# Nanobody swaps against a Moraxella CDI immunity protein

The nanobody covered a mostly helical surface of a CDI immunity protein domain-containing protein from Moraxella, where aromatic and charged side chains lay beside loops near the C-terminus. All structures and outcomes here were computed, and none was tested experimentally.

Target sequence: MNTIFNNIDVLDKFSTAKLFFNLVYQDNYFLTVIDYLIDRHGFVSDDIGCVFPDPDSYYEEDHFDGVRFFIGGQELTVSDDEFKNLLYEACEKYNKIHPNYNFFGTEPD

Starting nanobody: QVKLEESGGGLVQAGGSLRLSCAASGRTEDLLNVGWFRQTPGKERELVAAIFPLGGSTHYADSVKGRFTISRDNAKSTVYLQMNSLKPEDTAVYYCAALDLLERLKYWGPGTQVTVSS

The predicted pose of the binder on its target:
């Protein structure tokens, strides 16, 4: 099975987030999702997602602090600092599996 | 804001070695990917090697694999590029760059010249 987070402990505080990254990786959407999340653009597919607060939304459920991951009925909201660490960790693990890829790309200064 | 300064460039004969250093100052506690680029006149900068901040995963261009090694000393906020078995085609200005992935920001050093004579 192709995963980027291996051996996720059921007691891991970040298990929902790590499973989210594994699912988007398995569906071949990892890099697209990373681009969305870097720009704080939410991603939702079927019953999985990673979403950001919208204090201007009419829906109160969009008024939260941090970043929210969900898989079905399981939900995890992490701080912005925790999100940053999770994102970098996911990207680094992706790079270990895909050593010819790099996040600098070919863009100029 | 992050400031980068390269050192260690110079003239070396083919087959020789050099070690480049990239010292970072400023917001050095931020998570930053660091890379070495090189540029010859009339060409765009090309990525030579990169290193991740957390686990230290590395990437190398095919042209330098097995000859160059990138490493990081977090205590000194310094990234190194060990260049072995140097060839005339490695002659270039080498730039250190840092990428703040979440802000899509790249910081560049002023560059250091590496000249490999045959």
């Amino acid at each position: 099975m192709n995963t980027i987070f291996n051996n996720i402990d059921v007691l891991d505080k970040f298990s929902t987030a790590k499973l989210f990254f594994n699912l988007v990786y398995q569906d071949n959407y990892f890099l697209t999702v990373i681009d969305y999340l870097i720009d704080r653009h939410g991603f939702v597919s079927d019953d999985i997602g990673c979403v950001f607060p919208d204090p201007d939304s009419y829906y109160e459920e969009d008024h939260f602090d941090g970043v929210r991951f969900f898989i079905g009925g399981q939900e995890l909201t992490v701080s912005d600092d925790e999100f940053k660490n999770l994102l970098y960790e996911a990207c680094e693990k992706y790079n270990k599996i895909h050593p010819n890829y790099n996040f600098f790309g070919t863009e100029p200064d | 804001q992050v400031k980068l300064e390269e050192s260690g460039g110079g003239l070396v004969q083919a087959g020789g070695s050099l070690r480049l250093s990239c010292a970072a100052s400023g917001r050095t506690e931020d998570l930053l990917n660091v890379g070495w680029f090189r540029q010859t006149p009339g060409k765009e900068r090309e990525l030579v090697a990169a290193i991740f901040p957390l686990g230290g995963s590395t990437h190398y261009a095919d042209s330098v694999k097995g000859r160059f090694t990138i490493s990081r000393d977090n205590a000194k906020s310094t990234v190194y590029l060990q260049m072995n078995s140097l060839k005339p085609e490695d002659t270039a200005v080498y730039y250190c760059a840092a990428l703040d992935l979440l802000e899509r920001l790249k910081y560049w050093g002023p560059g250091t010249q590496v000249t490999v004579s045959s």

Numbering runs sequentially along each chain, without an antibody scheme. Every swap was made in the binder and compared with the baseline, the best design up to then, initially the starting nanobody.

## Aspartate in place of Arg104

Arg104 in CDR3 formed salt bridges with target Asp35 and Asp39 and lay against Ile38. Aspartate made predicted binding far weaker, leaving no reliable pose. The reversed charge probably repelled this acidic patch.

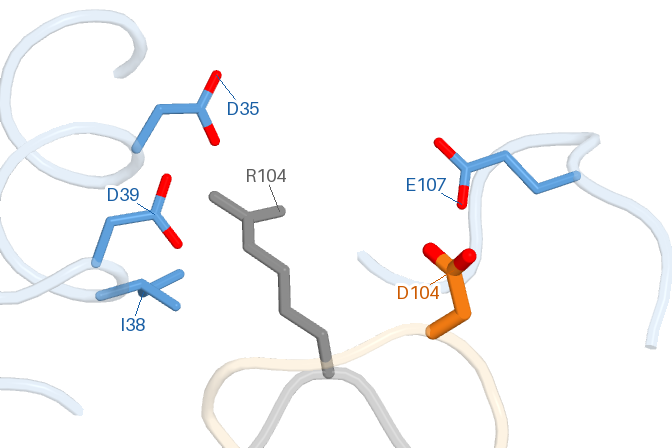
Aspartate in place of Arg104 near target Asp35, Ile38, Asp39 and Glu107, with the old side chain gray, the new orange and target residues blue. Here and below, any dashes link polar atoms that lie close in one sampled model; only those that persist from model to model count as bonds in the text.

## Proline in place of Ala97

Ala97 in CDR3 touched target Phe104. The calculation strongly disfavored proline and could not place the binder confidently. The site may need a small residue with an ordinary backbone.

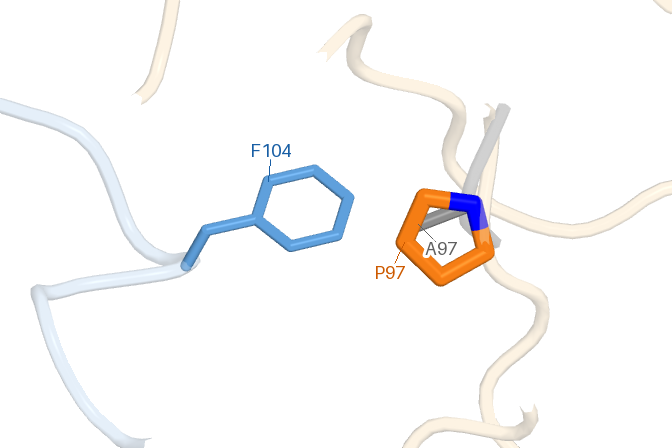
Proline in place of Ala97, by target Phe104.

## Tryptophan in place of Lys106

Lys106 in CDR3 rested on target Phe104 and hydrogen-bonded to its backbone. This variant was a poorer predicted binder, with an uncertain pose. A rigid ring perhaps fitted less well than lysine's flexible chain.

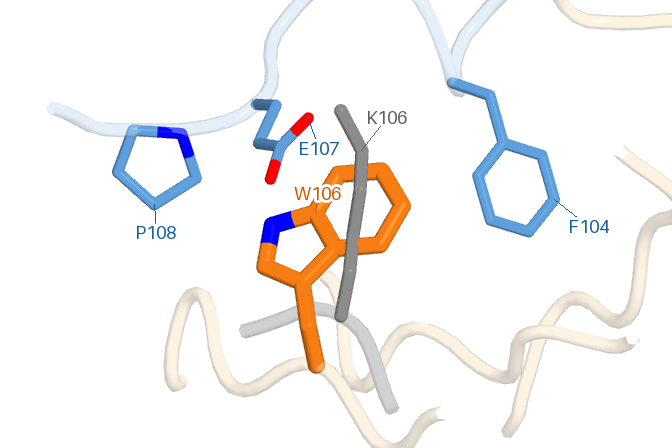
Tryptophan in place of Lys106, near target Phe104, Glu107 and Pro108.

## Glutamate in place of Leu101

Leu101 in CDR3 nestled against target Ile38, Tyr88 and Phe103, with a backbone hydrogen bond to Tyr88. Glutamate was expected to hurt greatly. No dependable pose emerged, probably because burying a charge among hydrophobic groups is costly.

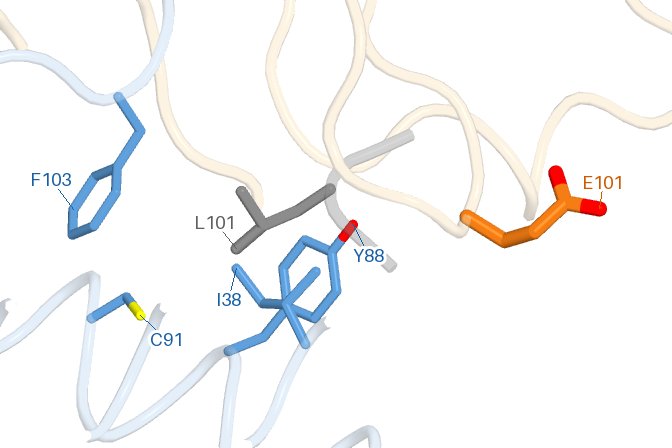
Glutamate in place of Leu101, among target Ile38, Tyr88, Cys91 and Phe103.

## Tyrosine in place of Leu31

Leu31 in CDR1 contacted target Lys84 and Tyr88, making a backbone hydrogen bond to the latter. Predicted binding was weaker with tyrosine, and the pose was doubtful. The ring may have been too bulky.

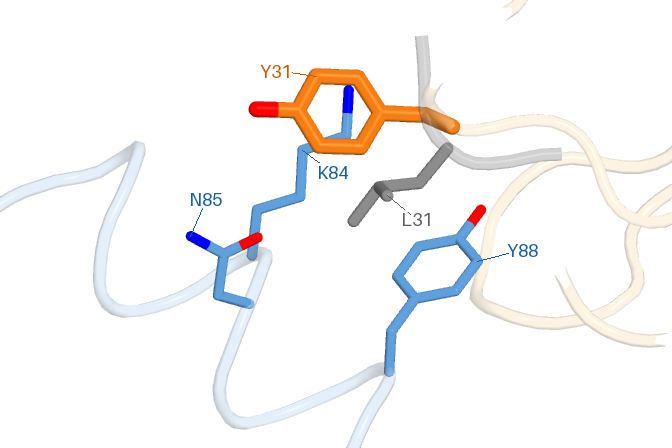
Tyrosine in place of Leu31, near target Lys84, Asn85 and Tyr88.

## Tyrosine in place of Asn33

Asn33 in CDR1 sat against target Phe104. The variant was a far better predicted binder and became the baseline. Tyrosine covered target Phe103 and Phe104 and hydrogen-bonded to Asn102 and the Phe104 backbone. Binder Leu31 lost its contacts, while Asp30 and Leu32 engaged target Tyr88, and Asp30 paired with Lys84. A less polar side chain probably suited the two phenylalanines.

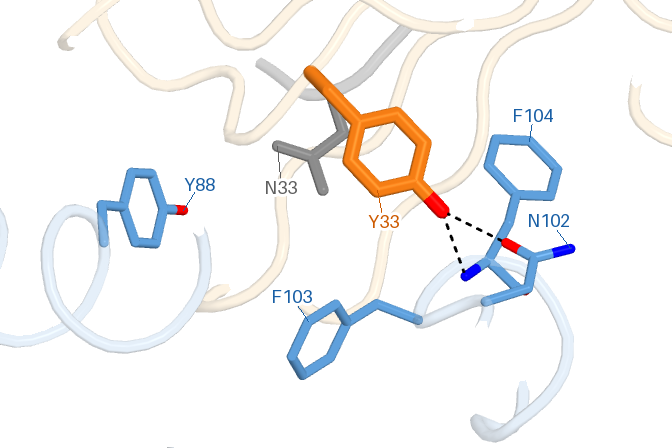
Tyrosine in place of Asn33, near target Tyr88, Asn102, Phe103 and Phe104.

## Glycine in place of Glu103

Glu103 in CDR3 had no consistent target contact. Glycine was disfavored by the calculation. The binder took a different pose, with glycine just grazing target Phe103. Added loop flexibility is a possible cause.

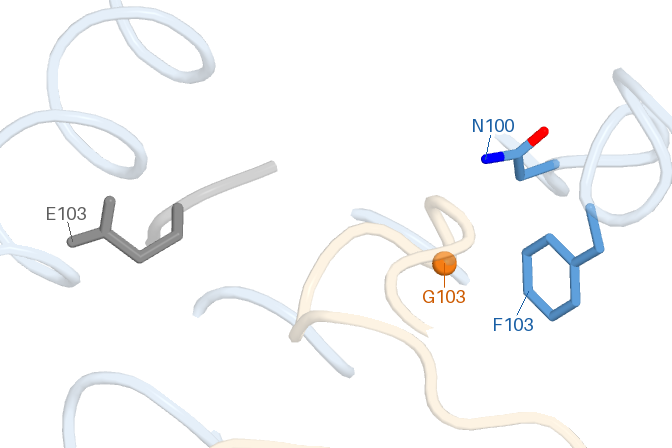
Glycine in place of Glu103, near target Asn100 and Phe103.

## Phenylalanine in place of Ala98

Ala98 in CDR3 only brushed target Phe104. With phenylalanine, predicted binding was much weaker and no convincing pose remained. The base of the loop likely lacked room for a ring.

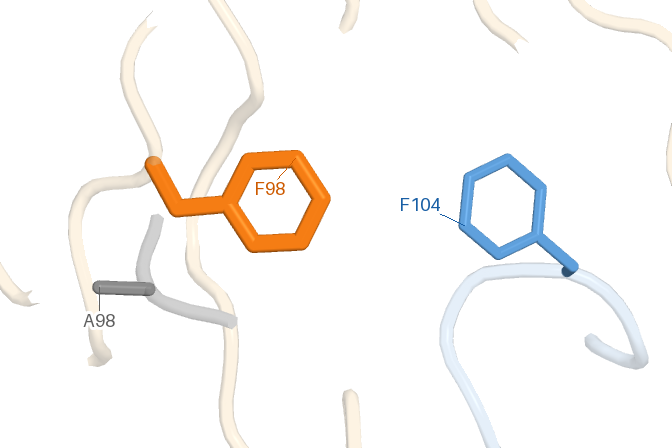
Phenylalanine in place of Ala98, by target Phe104.

## Lysine in place of Leu105

Leu105 in CDR3 made no lasting contact with the target. Lysine was expected to help and was carried forward. It made no lasting contact either, so the contacts did not explain the gain.

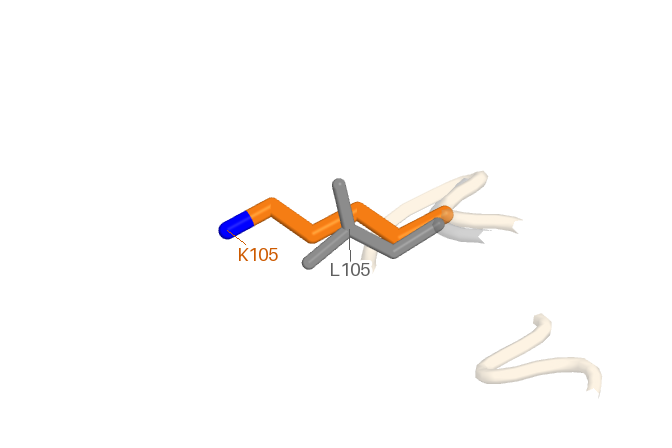
Lysine in place of Leu105, with no target residue close enough to draw.

## Methionine in place of Val34

Val34 in CDR1 had no regular target contact. Predicted binding was essentially unchanged, and valine stayed. Methionine likewise remained clear of the target.

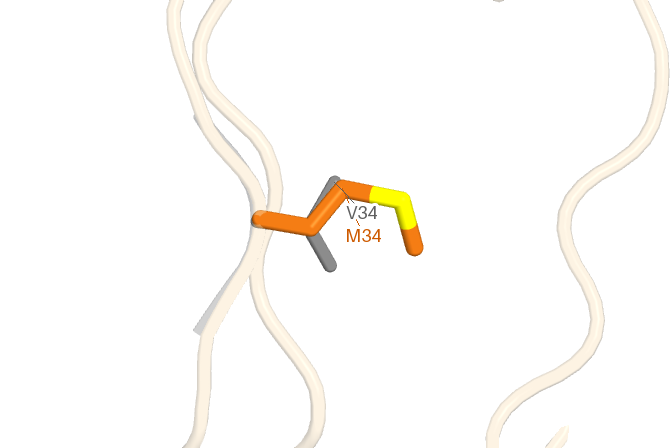
Methionine in place of Val34, with no target residue near enough to show.

## Lysine in place of Leu101

Leu101 still leaned on target Ile38 and Tyr88. Lysine gave a far poorer predicted binder that could not be positioned reliably. Both charges had now been disfavored here, suggesting a need for a hydrophobic side chain.

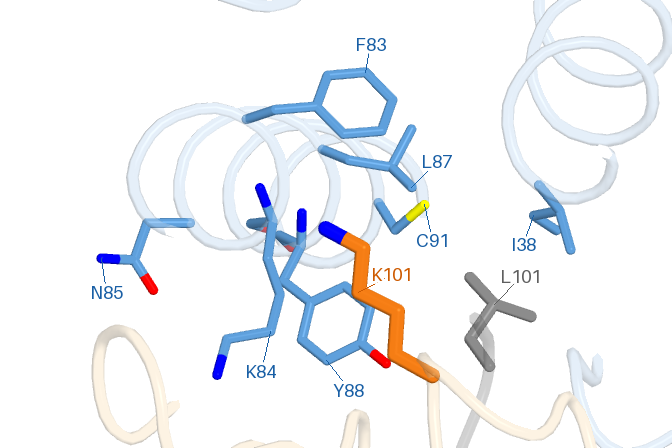
Lysine in place of Leu101, among target residues including Ile38, Leu87, Tyr88 and Cys91.

## Phenylalanine in place of His59

His59 in CDR2 touched target Pro99 and hydrogen-bonded to its backbone. The calculation favored phenylalanine, which joined the baseline. The ring lay along target Asn100, Tyr101 and Asn102, and this broader packing may have outweighed the lost bond. CDR1 also rearranged: binder Leu31 regained target Tyr88, while Asp30 lost its salt bridge.

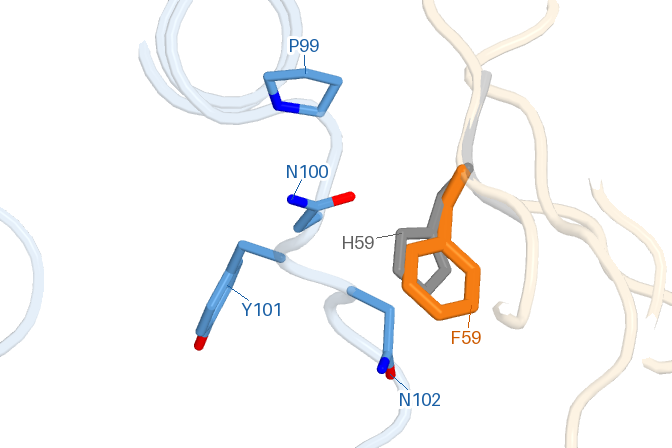
Phenylalanine in place of His59, beside target Pro99, Asn100, Tyr101 and Asn102.

## Phenylalanine in place of Ala97

Ala97 still met target Phe104. Phenylalanine was expected to hurt. It held no steady target contact, the pose shifted, and CDR1 traded contacts again. Together with proline, this suggested a tight space best filled by alanine.

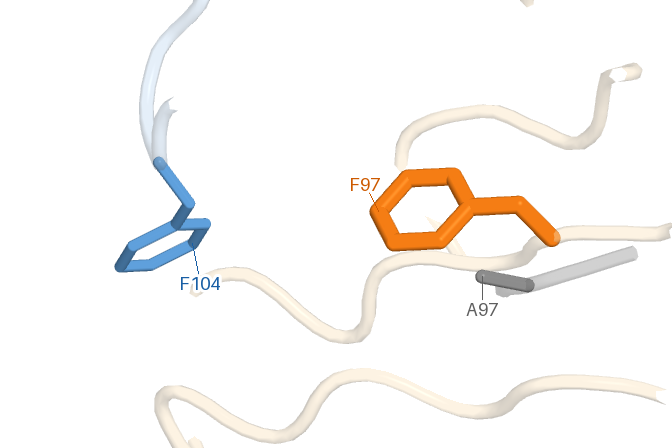
Phenylalanine in place of Ala97, by target Phe104.

## Arginine in place of Gly55

Gly55 in CDR2 lightly touched target Glu92 and Lys96. Predicted binding was far weaker with arginine. It formed a salt bridge with target Glu89, but in a different pose. Glycine probably allowed a close approach to the helix that the long side chain prevented.

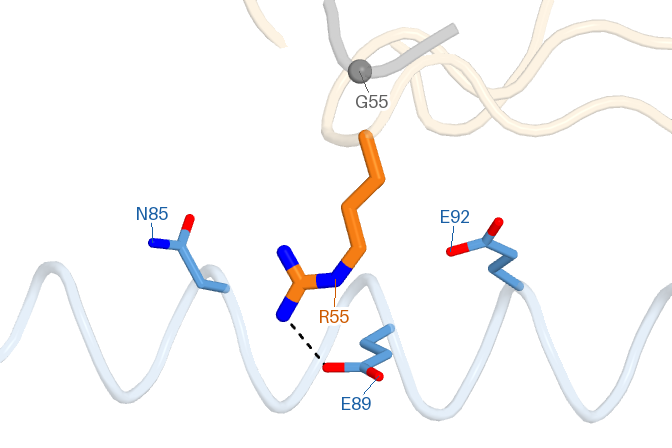
Arginine in place of Gly55, near target Asn85, Glu89 and Glu92.

## Methionine in place of Val34, on the later baseline

Val34 now grazed target Phe104. The calculation again had no real preference, and valine was retained. Methionine made equally slight contact, suggesting a peripheral position.

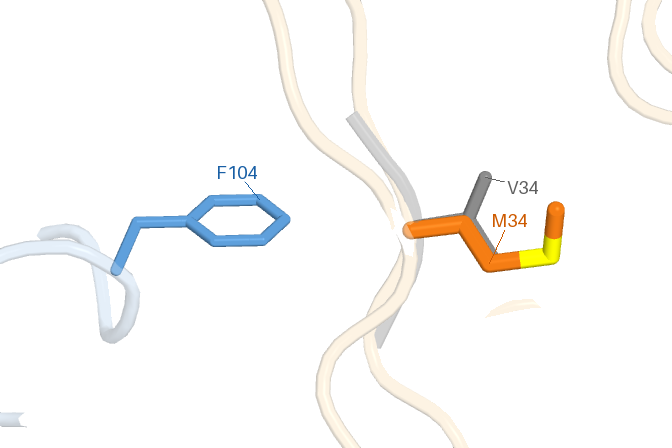
Methionine in place of Val34, by target Phe104.

## Histidine in place of Lys106

Lys106 lay against target Phe104. Histidine was strongly disfavored by the calculation. It hydrogen-bonded to the Phe104 backbone, but the pose shifted and CDR1 lost contacts with target Tyr88 and Asn102. As with tryptophan, a ring seemed a poor substitute for a flexible, positive chain.

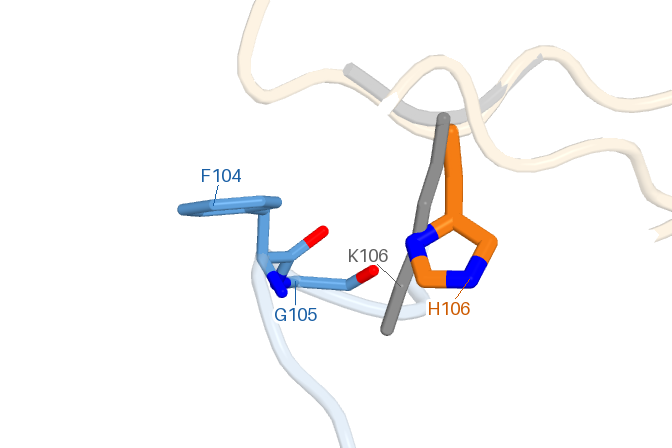
Histidine in place of Lys106, near target Phe104 and Gly105.

## Leucine in place of Tyr33

Tyr33 contacted target Asn102, Phe103 and Phe104 and hydrogen-bonded to the Phe103 backbone. Leucine made predicted binding stronger and entered the baseline. It touched only Phe104, but binder Glu29 and Asp30 engaged target Lys84, and Leu32 replaced Leu31 against Tyr88. Across asparagine, tyrosine and leucine, hydrophobic fit appeared to matter more than hydrogen bonding.

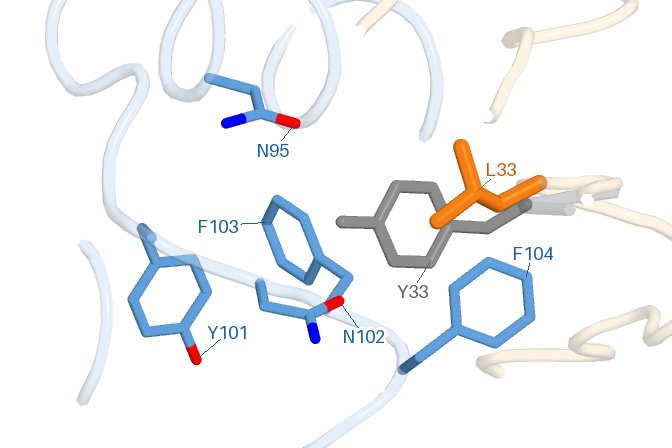
Leucine in place of Tyr33, near target Asn95, Tyr101, Asn102, Phe103 and Phe104.

## Glycine in place of Ser57

Ser57 in CDR2 touched target Glu92 and Lys96, bonding to Glu92 through both side chain and backbone. Predicted binding hardly changed, so serine stayed. Glycine kept the backbone bond, perhaps the more important one, although binder Phe52 and Leu54 lost some packing.

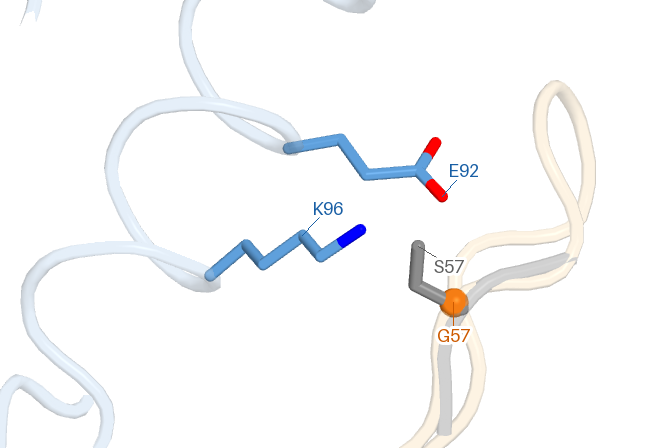
Glycine in place of Ser57, beside target Glu92 and Lys96.

## The final design

The best design carried leucine in place of Asn33, phenylalanine in place of His59 and lysine in place of Leu105. It was a far better predicted binder than the start, with a confidently modelled interface, although Phe59 was no longer among its steady contacts.

Final nanobody: QVKLEESGGGLVQAGGSLRLSCAASGRTEDLLLVGWFRQTPGKERELVAAIFPLGGSTFYADSVKGRFTISRDNAKSTVYLQMNSLKPEDTAVYYCAALDLLERKKYWGPGTQVTVSS

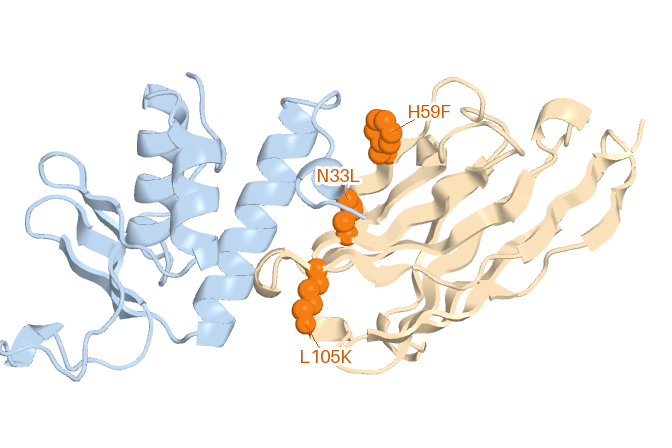
The final complex, with the target pale blue, the binder pale orange and side chains that differ from the start as orange spheres.

## What the target wants from a binder

The predictions favored hydrophobic cover for two aromatic sites on the target. Binder Leu32, Leu54, Leu101 and Leu102 surrounded target Tyr88, while binder Leu33, Phe37, Leu47, Ala97 and Leu99 gathered around target Phe104. Binder positions 97 and 98 did best as alanine, and 33 as leucine.

Around these sites, the models favored complementary charges. Binder Arg104 paired with target Asp35, Asp39 and Glu107, binder Lys106 with target Asp109, and binder Asp30 with target Lys84. The backbone of binder residues 55 to 57 held target Glu92. Phenylalanine at binder position 59 and lysine at 105 were also preferred, for less certain reasons.

The calculation disfavored a charge at binder position 101, an acid at 104, rings at 31, 97, 98 or 106, glycine at 103 and arginine at 55. A new salt bridge or hydrogen bond did not compensate when the predicted pose moved.